User: How can a small helical protein grip a row of beta strands whose side chains are largely nonpolar, with polar and charged groups alongside? The target is a YadA-like domain protein from Pseudomonadota, and the design is a 63-residue minibinder.

Target: MGVKTKKNGGIIVDKDGLSVDLPFTRTEGPDGTMVTFKGNPAVDRPNGEVRIGGVAAGMVTPTSTDAVNGSQLYAVGSRVDRLQDKVDKLGKRADAGVAGALATANLLQPHHPGQSVATAAVGNHNGQTAIAVGYATMSDNGKYGMRFSFGANTQRDVSLGAGLGYFW

Starting binder: SPNPRELAQIATVLFAITGAEAIKAGNGEAFGEAIRIYQNEDLSDEEVIARLARLKERILREQ

Backbone model:
């Protein structure tokens, strides 16, 4: 005698009684209990993986064991993307800062007592360019010097610097 | 027409020139204005270049 088997709805009736054919299996092993969904490679993912839809946003707390949905993961991914953009910008500004320091380091100074100079220099570092402009003077007795500089780079950073010296 | 990297370089050079002209003229207010234009993140490089060029011309006229 045959018993009619019904797949949809998950109820199976056979000679052993009534059972439920669930869309998942439960296995127990050394790493604990695992629930695995039953997929069909012909219509689902190639390895029989299934998608789970209709998942509410889980509670995201230190103690939560809720599942999270794709919209929650998307929000985290968006934050990571914004962080990556900030890191990239920081890298370019750091490189431009080095270019500015290099440009400033190549500015020239007066050679004679009472001399004043205006000088310019350029620097390049990792594709970032900077220009520095310096003004410097030496006192008539040659014992004191001062300098002022400003620099600019392709990240639109402006740097100002000043120095004072005593010579003996 | 200049590409974006070239525009950034032009703006940087023009800022350096404009700043130097302001200092030569003893015009601290113009130097400060040059910095404010150059560091304004809401302006494109083309807008920065245009404003700095006008500022430089004003500095030169006032000498």
């Amino acid at each position: 005698m045959g018993v009619k088997t019904k797949k949809n709805g998950g109820i199976i009736v056979d000679k052993d009684g009534l059972s439920v054919d669930l869309p998942f299996t439960r296995t127990e092993g050394p790493d604990g209990t695992m629930v695995t969904f039953k997929g069909n490679p012909a219509v689902d993912r190639p390895n029989g993986e299934v998608r789970i839809g209709g998942v509410a946003a889980g509670m995201v707390t230190p103690t939560s064991t809720d599942a999270v949905n794709g919209s929650q993961l998307y929000a985290v991914g968006s934050r990571v993307d914004r962080l990556q953009d900030k890191v990239d910008k920081l890298g370019k500004r750091a490189d431009a800062g080095v270019a500015g320091a290099l440009a400033t380091a190549n500015l020239l100074q007066p050679h004679h007592p009472g001399q004043s100079v205006a000088t310019a220099a350029v620097g390049n570092h990792n594709g970032q360019t900077a220009i520095a402009v310096g003004y410097a003077t030496m006192s008539d007795n040659g014992k004191y010097g001062m300098r002022f500089s400003f620099g600019a780079n392709t990240q639109r950073d402006v740097s100002l610097g000043a120095g004072l010296g005593y010579f003996w | 027409s200049p590409n974006p990297r070239e525009l950034a370089q032009i703006a940087t050079v023009l800022f350096a020139i404009t700043g130097a002209e302001a200092i030569k003229a003893g015009n601290g207010e113009a130097f400060g204005e040059a910095i404010r234009i150059y560091q304004n993140e809401d302006l494109s490089d083309e807008e920065v270049i245009a404003r700095l060029a006008r500022l430089k011309e004003r500095i030169l006229r006032e000498q």

Reply: It has to shield nonpolar surface from water without leaving buried polar groups unpaired. All structures and outcomes here are computed, so experiments might show something different. Each trial makes a swap in the incumbent, the best binder so far, and is compared with it.

User: Does the Q39A variant still hold onto the target as well as before?

Reply: No, it is predicted to hold on less well. Binder Q39, in helix 2, rests against target V158, and with alanine the complex has no reliable predicted arrangement. Although glutamine has a polar tip, its methylene groups can cover a nonpolar neighbour, which alanine may be too short to reach.

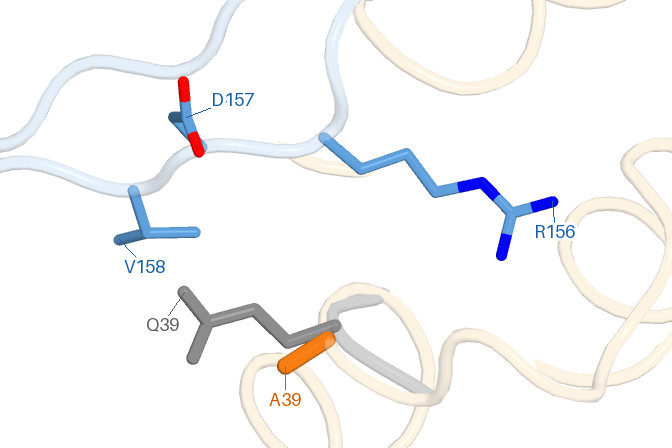
Q39A overlaid on the incumbent's pose, with the old side chain gray, the new one orange, and target R156, D157 and V158 blue. Only one of the repeated predictions is pictured each time, with dashes for its possible hydrogen bonds; a bond that most other predictions lack is treated as absent in the text.

User: Does F31W raise, lower or preserve binding?

Reply: It roughly preserves predicted binding, so the incumbent stays. Binder F31, in helix 2, lies against target F150 and L160, whereas tryptophan finds no consistent partner. Binder V13 and I23 also lose touch with target I131 and Y135, respectively, while binder Q9 gains a hydrogen bond to target T129. These changes may offset one another.

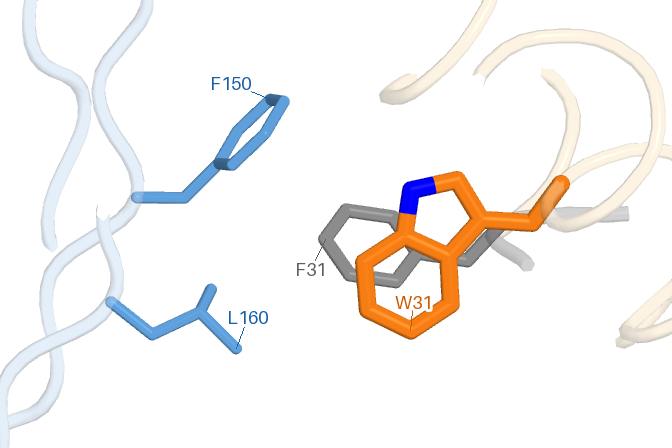
F31W with target F150 and L160.

User: Suppose someone swaps in Q9D. Is that an upgrade?

Reply: No, the prediction is more of a wash. Binder Q9, in helix 1, only grazes target T129 and T154, and the shorter aspartate grazes just T154. Binder T12 gains contact with target I131 but loses its packing and hydrogen bond with target N153, and binder A8 leaves target T154.

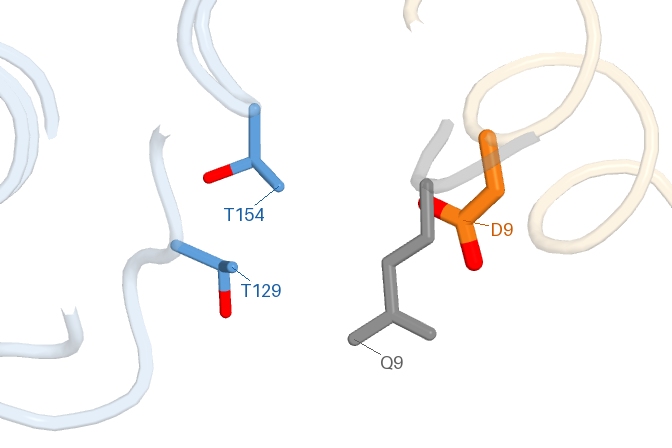
Q9D with target T129 and T154.

User: Assume Y38W is introduced. Is binding predicted to drop?

Reply: Yes, it is predicted to drop. Binder Y38, in helix 2, nestles among target A152, R156 and V158 and hydrogen-bonds to the backbone of N153. The tryptophan variant cannot be placed with confidence. Its fused rings are plausibly too broad for that space.

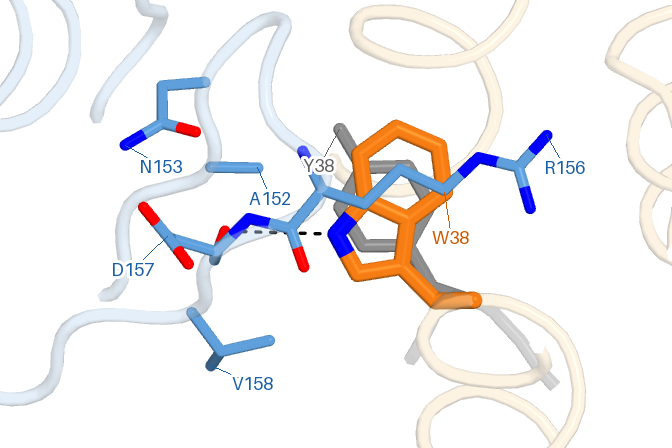
Y38W with target A152, N153, R156, D157 and V158.

User: Does N40E make this a weaker binder?

Reply: No, predicted binding is essentially unchanged. This binder loop residue hydrogen-bonds to target R156 through its own backbone, before and after the swap. A main-chain bond can survive a new side chain, and the added negative charge brings no evident benefit.

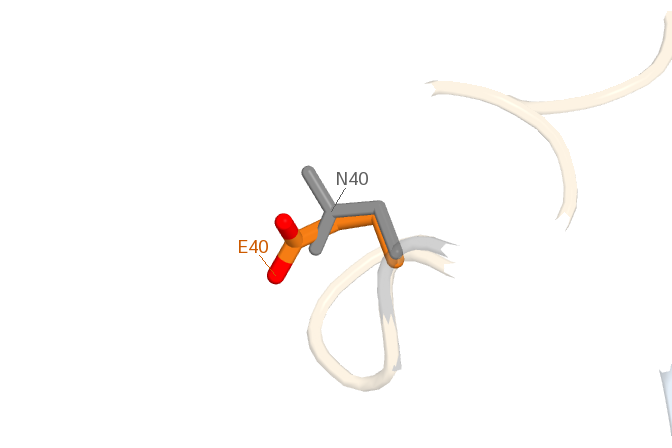
N40E, with no target residue close enough to be drawn.

User: Does the Q39F variant hold on as well as the incumbent?

Reply: No, it is predicted to hold on far less well. The glutamine that meets target V158 becomes a rigid ring, and the binder's placement turns uncertain. Phenylalanine might seem a natural partner for valine, but shape or a polar tip may matter more here than added hydrophobicity.

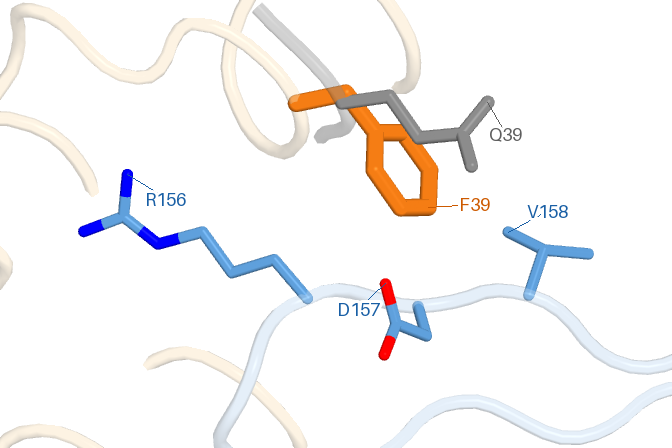
Q39F with target R156, D157 and V158.

User: Indicate whether A8Y raises, lowers or preserves binding.

Reply: It lowers predicted binding. Binder A8, in helix 1, sets its methyl group against target T154. No dependable arrangement emerges with tyrosine, which suggests that the helix approaches too closely here to admit a ring.

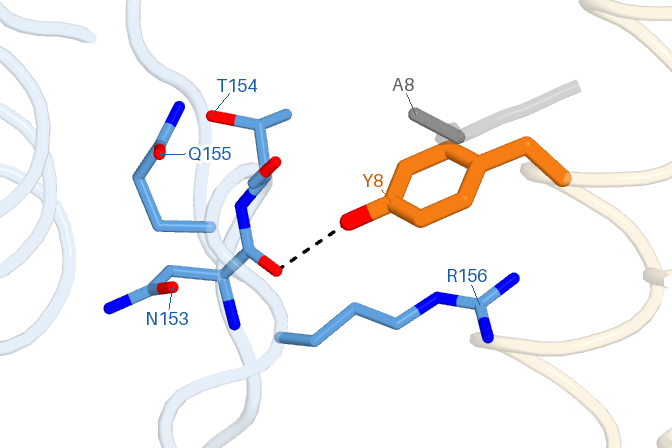
A8Y with target N153, T154, Q155 and R156.

User: Would A20Y be an upgrade for binding?

Reply: No, it is computed to be about even. Binder A20, in helix 1, lightly brushes target V133, Y135 and F150. Tyrosine still only skims V133 and F150, and binder I23 loses its contact with target Y135. The extra bulk appears to be tolerated without making a snug fit.

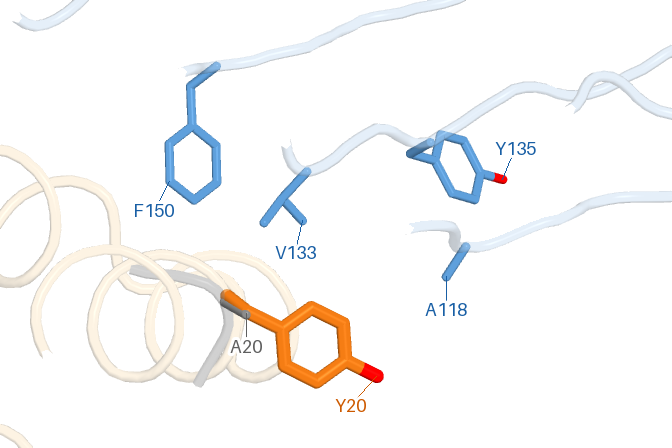
A20Y with target A118, V133, Y135 and F150.

User: With F31Y in place, is binding predicted to drop?

Reply: Yes, a drop is predicted. The swap adds a hydroxyl to the ring that meets target F150 and L160, and the modelled complex becomes unreliable. A likely cost is taking that hydroxyl out of water among side chains that cannot hydrogen-bond to it.

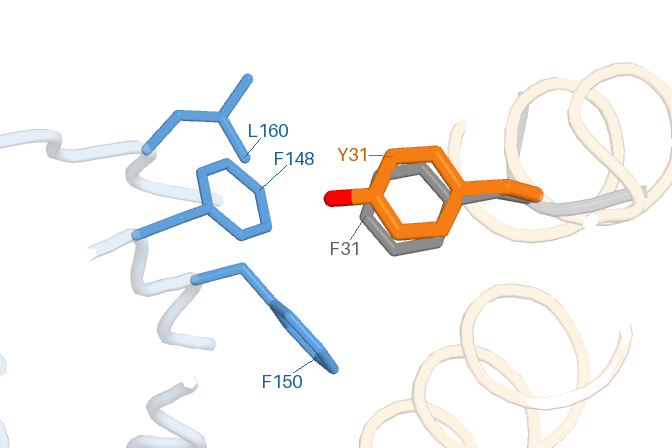
F31Y overlaid on the incumbent's pose, with target F148, F150 and L160.

User: Does Q39G weaken the binder?

Reply: Yes, it is predicted to be weaker, with no clear docking position. Glycine has no side chain to lay against target V158, and its flexibility can loosen a helix. Since alanine and phenylalanine also fare worse, glutamine seems to offer a useful mix of reach and adaptable shape.

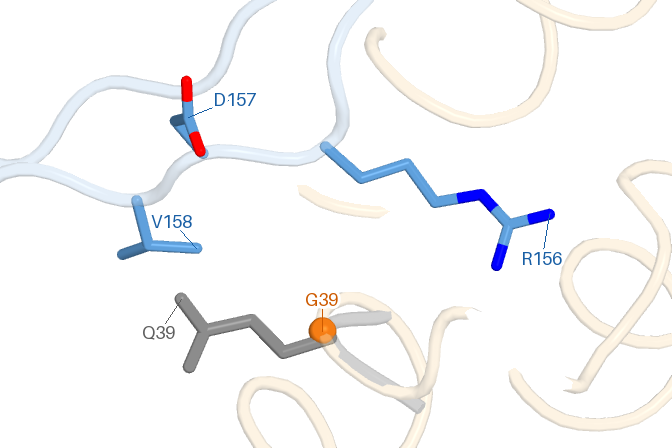
Q39G with target R156, D157 and V158.

User: Does the I23Y variant grip the target as well as before?

Reply: No, its predicted grip is weaker. Binder I23, in helix 1, fits against the rings of target Y135 and F150. The variant's contacts are too uncertain to read, but a compact, branched hydrocarbon may suit those rings better than a long aromatic group with a polar end.

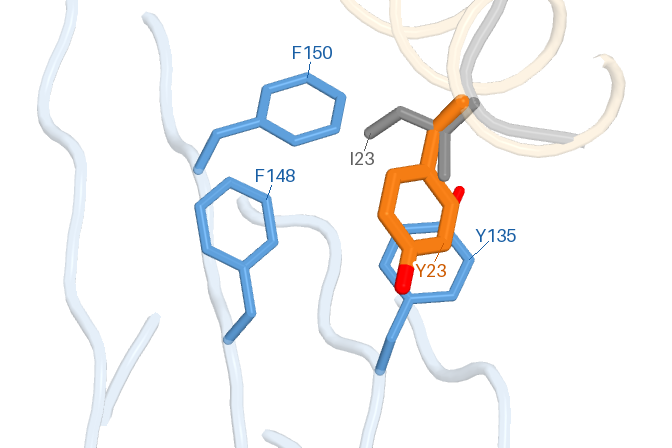
I23Y with target Y135, F148 and F150.

User: Does V13A raise, lower or preserve binding?

Reply: It raises predicted binding, and this variant becomes the incumbent. Binder V13, in helix 1, presses against target I131, which alanine hardly reaches, and binder Q9 now hydrogen-bonds to target T129. Alanine favors helices more than valine does, and its smaller size may let the helix settle better. The new bond may help, though it also appears with F31W without a net gain.

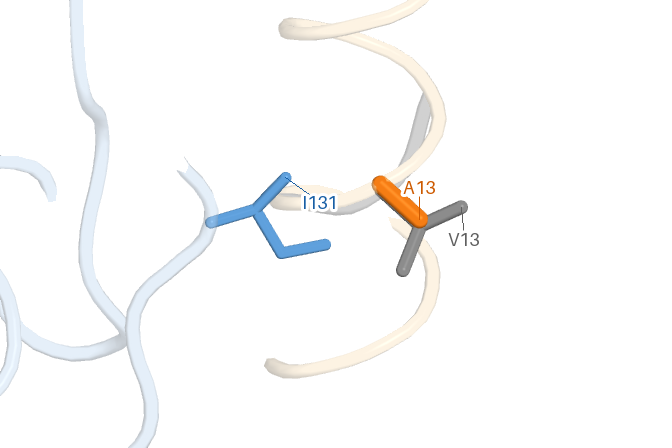
V13A with target I131.

User: Suppose G32F is swapped in. Is that an upgrade?

Reply: No, it is predicted to be a wash, and it is not kept. Neither glycine nor phenylalanine at this helix 2 position makes lasting contact with the target. A hydrophobic ring presumably adds little when it has nothing to cover.

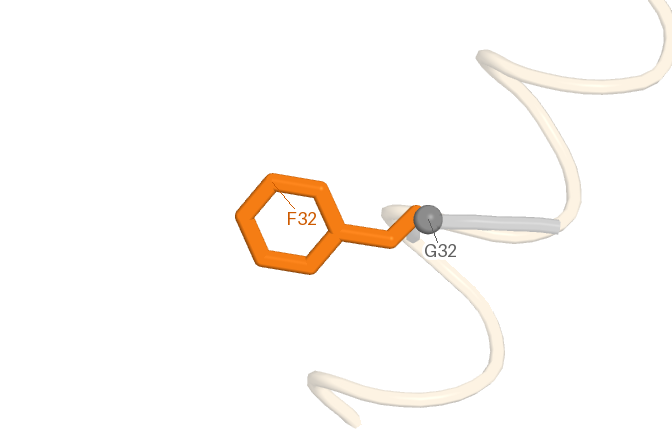
G32F, with no target residue near enough to be shown.

User: Assume A8H is introduced. Is binding expected to fall?

Reply: Yes, it is expected to fall sharply. Histidine replaces the methyl group beside target T154, and the binder has no trustworthy placement. Both rings tried here do harm despite their different chemistry, which points to limited room.

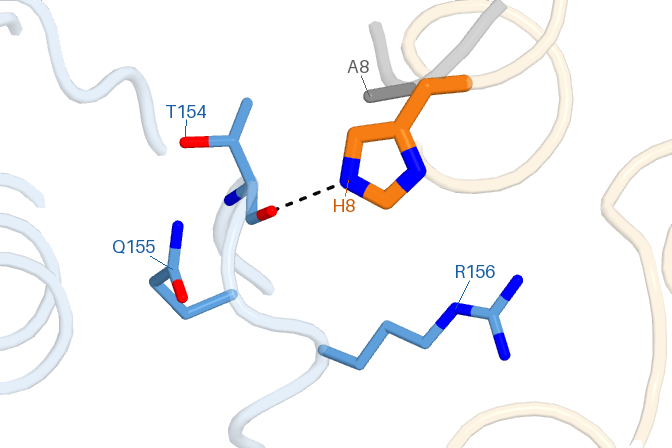
A8H with target T154, Q155 and R156.

User: Does G28P make this a weaker binder?

Reply: No, it is predicted to make a stronger one, and G28P joins V13A in the incumbent. Neither residue at this helix 2 position has a stable target contact, so contacts do not explain the gain. Proline restricts backbone motion and might help hold the binder in a suitable shape.

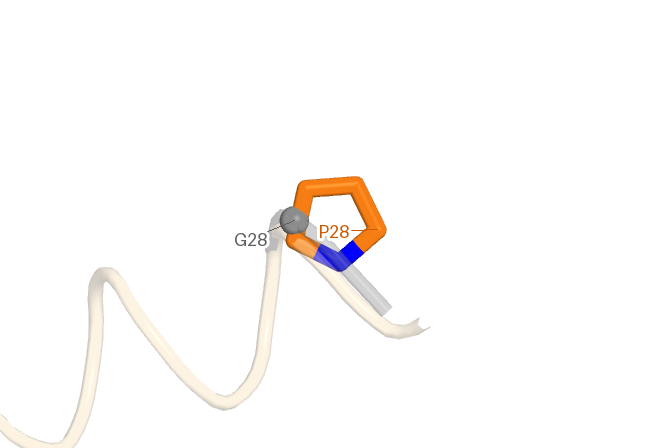
G28P, with no target residue within drawing range.

User: Does the I23K variant still hold on as well?

Reply: No, its predicted hold is far weaker. The isoleucine against target Y135 and F150 gives way to a charged chain, and no convincing complex results. Lysine can interact favorably with aromatic rings, but here the cost of stripping water from its charge and losing isoleucine's shape probably dominates.

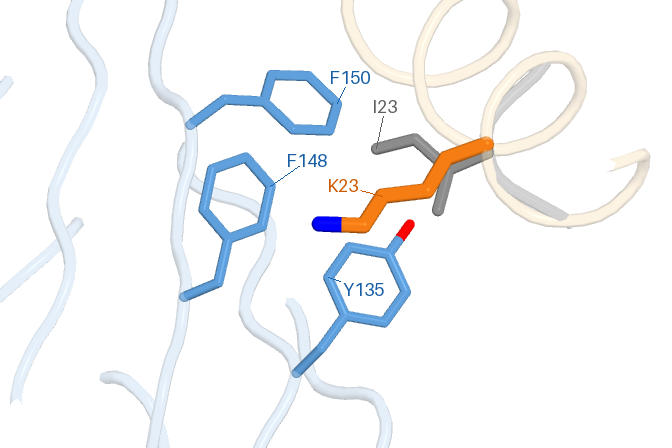
I23K overlaid on the incumbent's pose, with target Y135, F148 and F150.

User: Indicate whether F31Q raises, lowers or preserves binding.

Reply: It greatly lowers predicted binding. In this incumbent, binder F31 leans on target F150, while the glutamine variant's position is unresolved. With tryptophan tolerated and tyrosine worse, this position seems to prefer a large hydrophobic side chain without a polar tip.

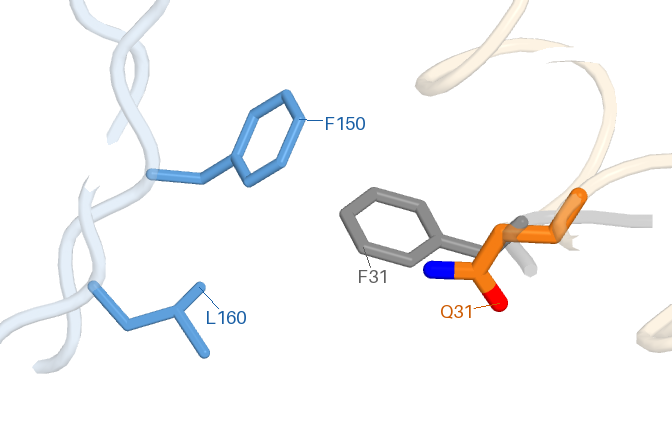
F31Q with target F150 and L160.

User: Would swapping in Y38F be an upgrade?

Reply: Yes, it is a predicted upgrade, and it is carried into the incumbent. Phenylalanine keeps the contacts with target A152, R156 and V158 while giving up the hydrogen bond to the backbone of N153. That bond may not repay the cost of removing the hydroxyl from water. Together with Y38W, this suggests that the fit of a single ring matters most.

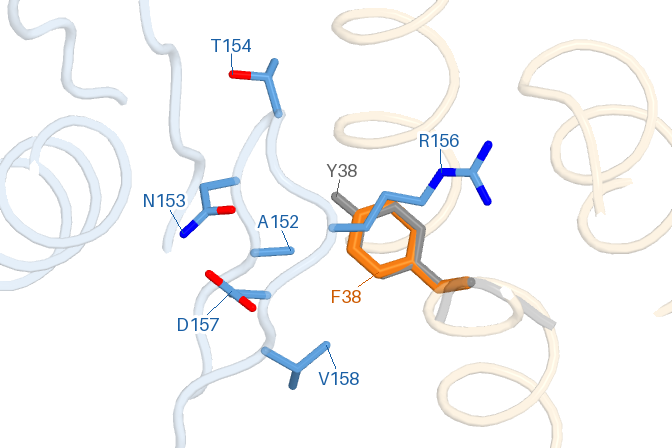
Y38F with target A152, N153, T154, R156, D157 and V158.

User: If F15W is introduced, is binding predicted to drop?

Reply: Yes, it is predicted to drop steeply. Binder F15, in helix 1, covers target F150, A152 and V158. Tryptophan retains those partners and adds target G151, so the contacts alone do not account for the loss. The larger ring may strain the fit or bury its NH without a partner.

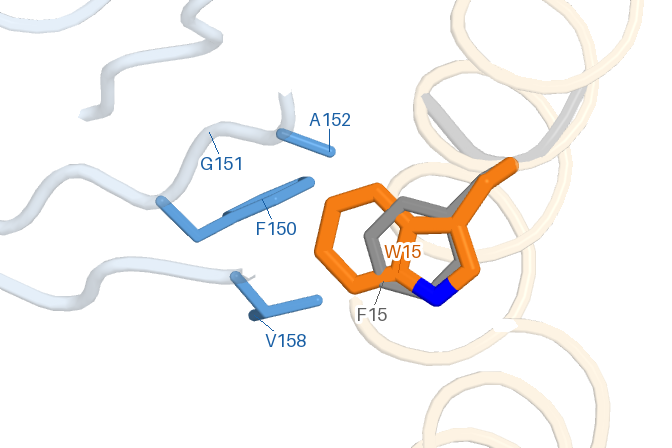
F15W with target F150, G151, A152 and V158.

User: Which design is best overall?

Reply: The one carrying V13A+G28P+Y38F. It is predicted to bind far better than the start, and its interface is modelled with confidence.

Final binder: SPNPRELAQIATALFAITGAEAIKAGNPEAFGEAIRIFQNEDLSDEEVIARLARLKERILREQ

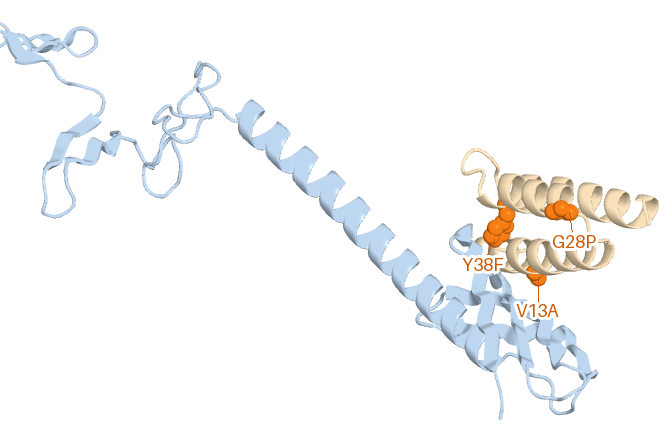
The whole final complex, with the target pale blue, the binder pale orange and the side chains of V13A+G28P+Y38F as orange spheres.

User: What does this target want from a binder?

Reply: The predictions favor closely fitted nonpolar side chains across the strands. Binder F15, I23 and F31 gather around target F150, with I23 also reaching target Y135 and F31 reaching target L160. Binder F15, I35, F38 and Q39 cover target V158. Among the residues tried, the predictions support phenylalanine at binder positions 15, 31 and 38, isoleucine at 23 and glutamine at 39. They favor small alanines at 8 and 13, beside target T154 and I131, and proline at 28, outside the contact surface. Binder A16, which also meets target I131, is untested.

Polar contacts complete the modelled interface. Binder Q9 hydrogen-bonds to target T129, and binder T12 to the backbone of target N153. Target R156 bonds to the backbones of binder N40 and L43 and forms a salt bridge with binder D45, though no trial isolates the worth of these links.

The predictions argue against rings at binder position 8, tryptophan at 15 or 38, polar-tipped or charged side chains at 23, polar tips at 31, and either shortening Q39 or making it aromatic. Extra bulk at 20 or 32 and negative charge at 9 or 40 bring no predicted gain.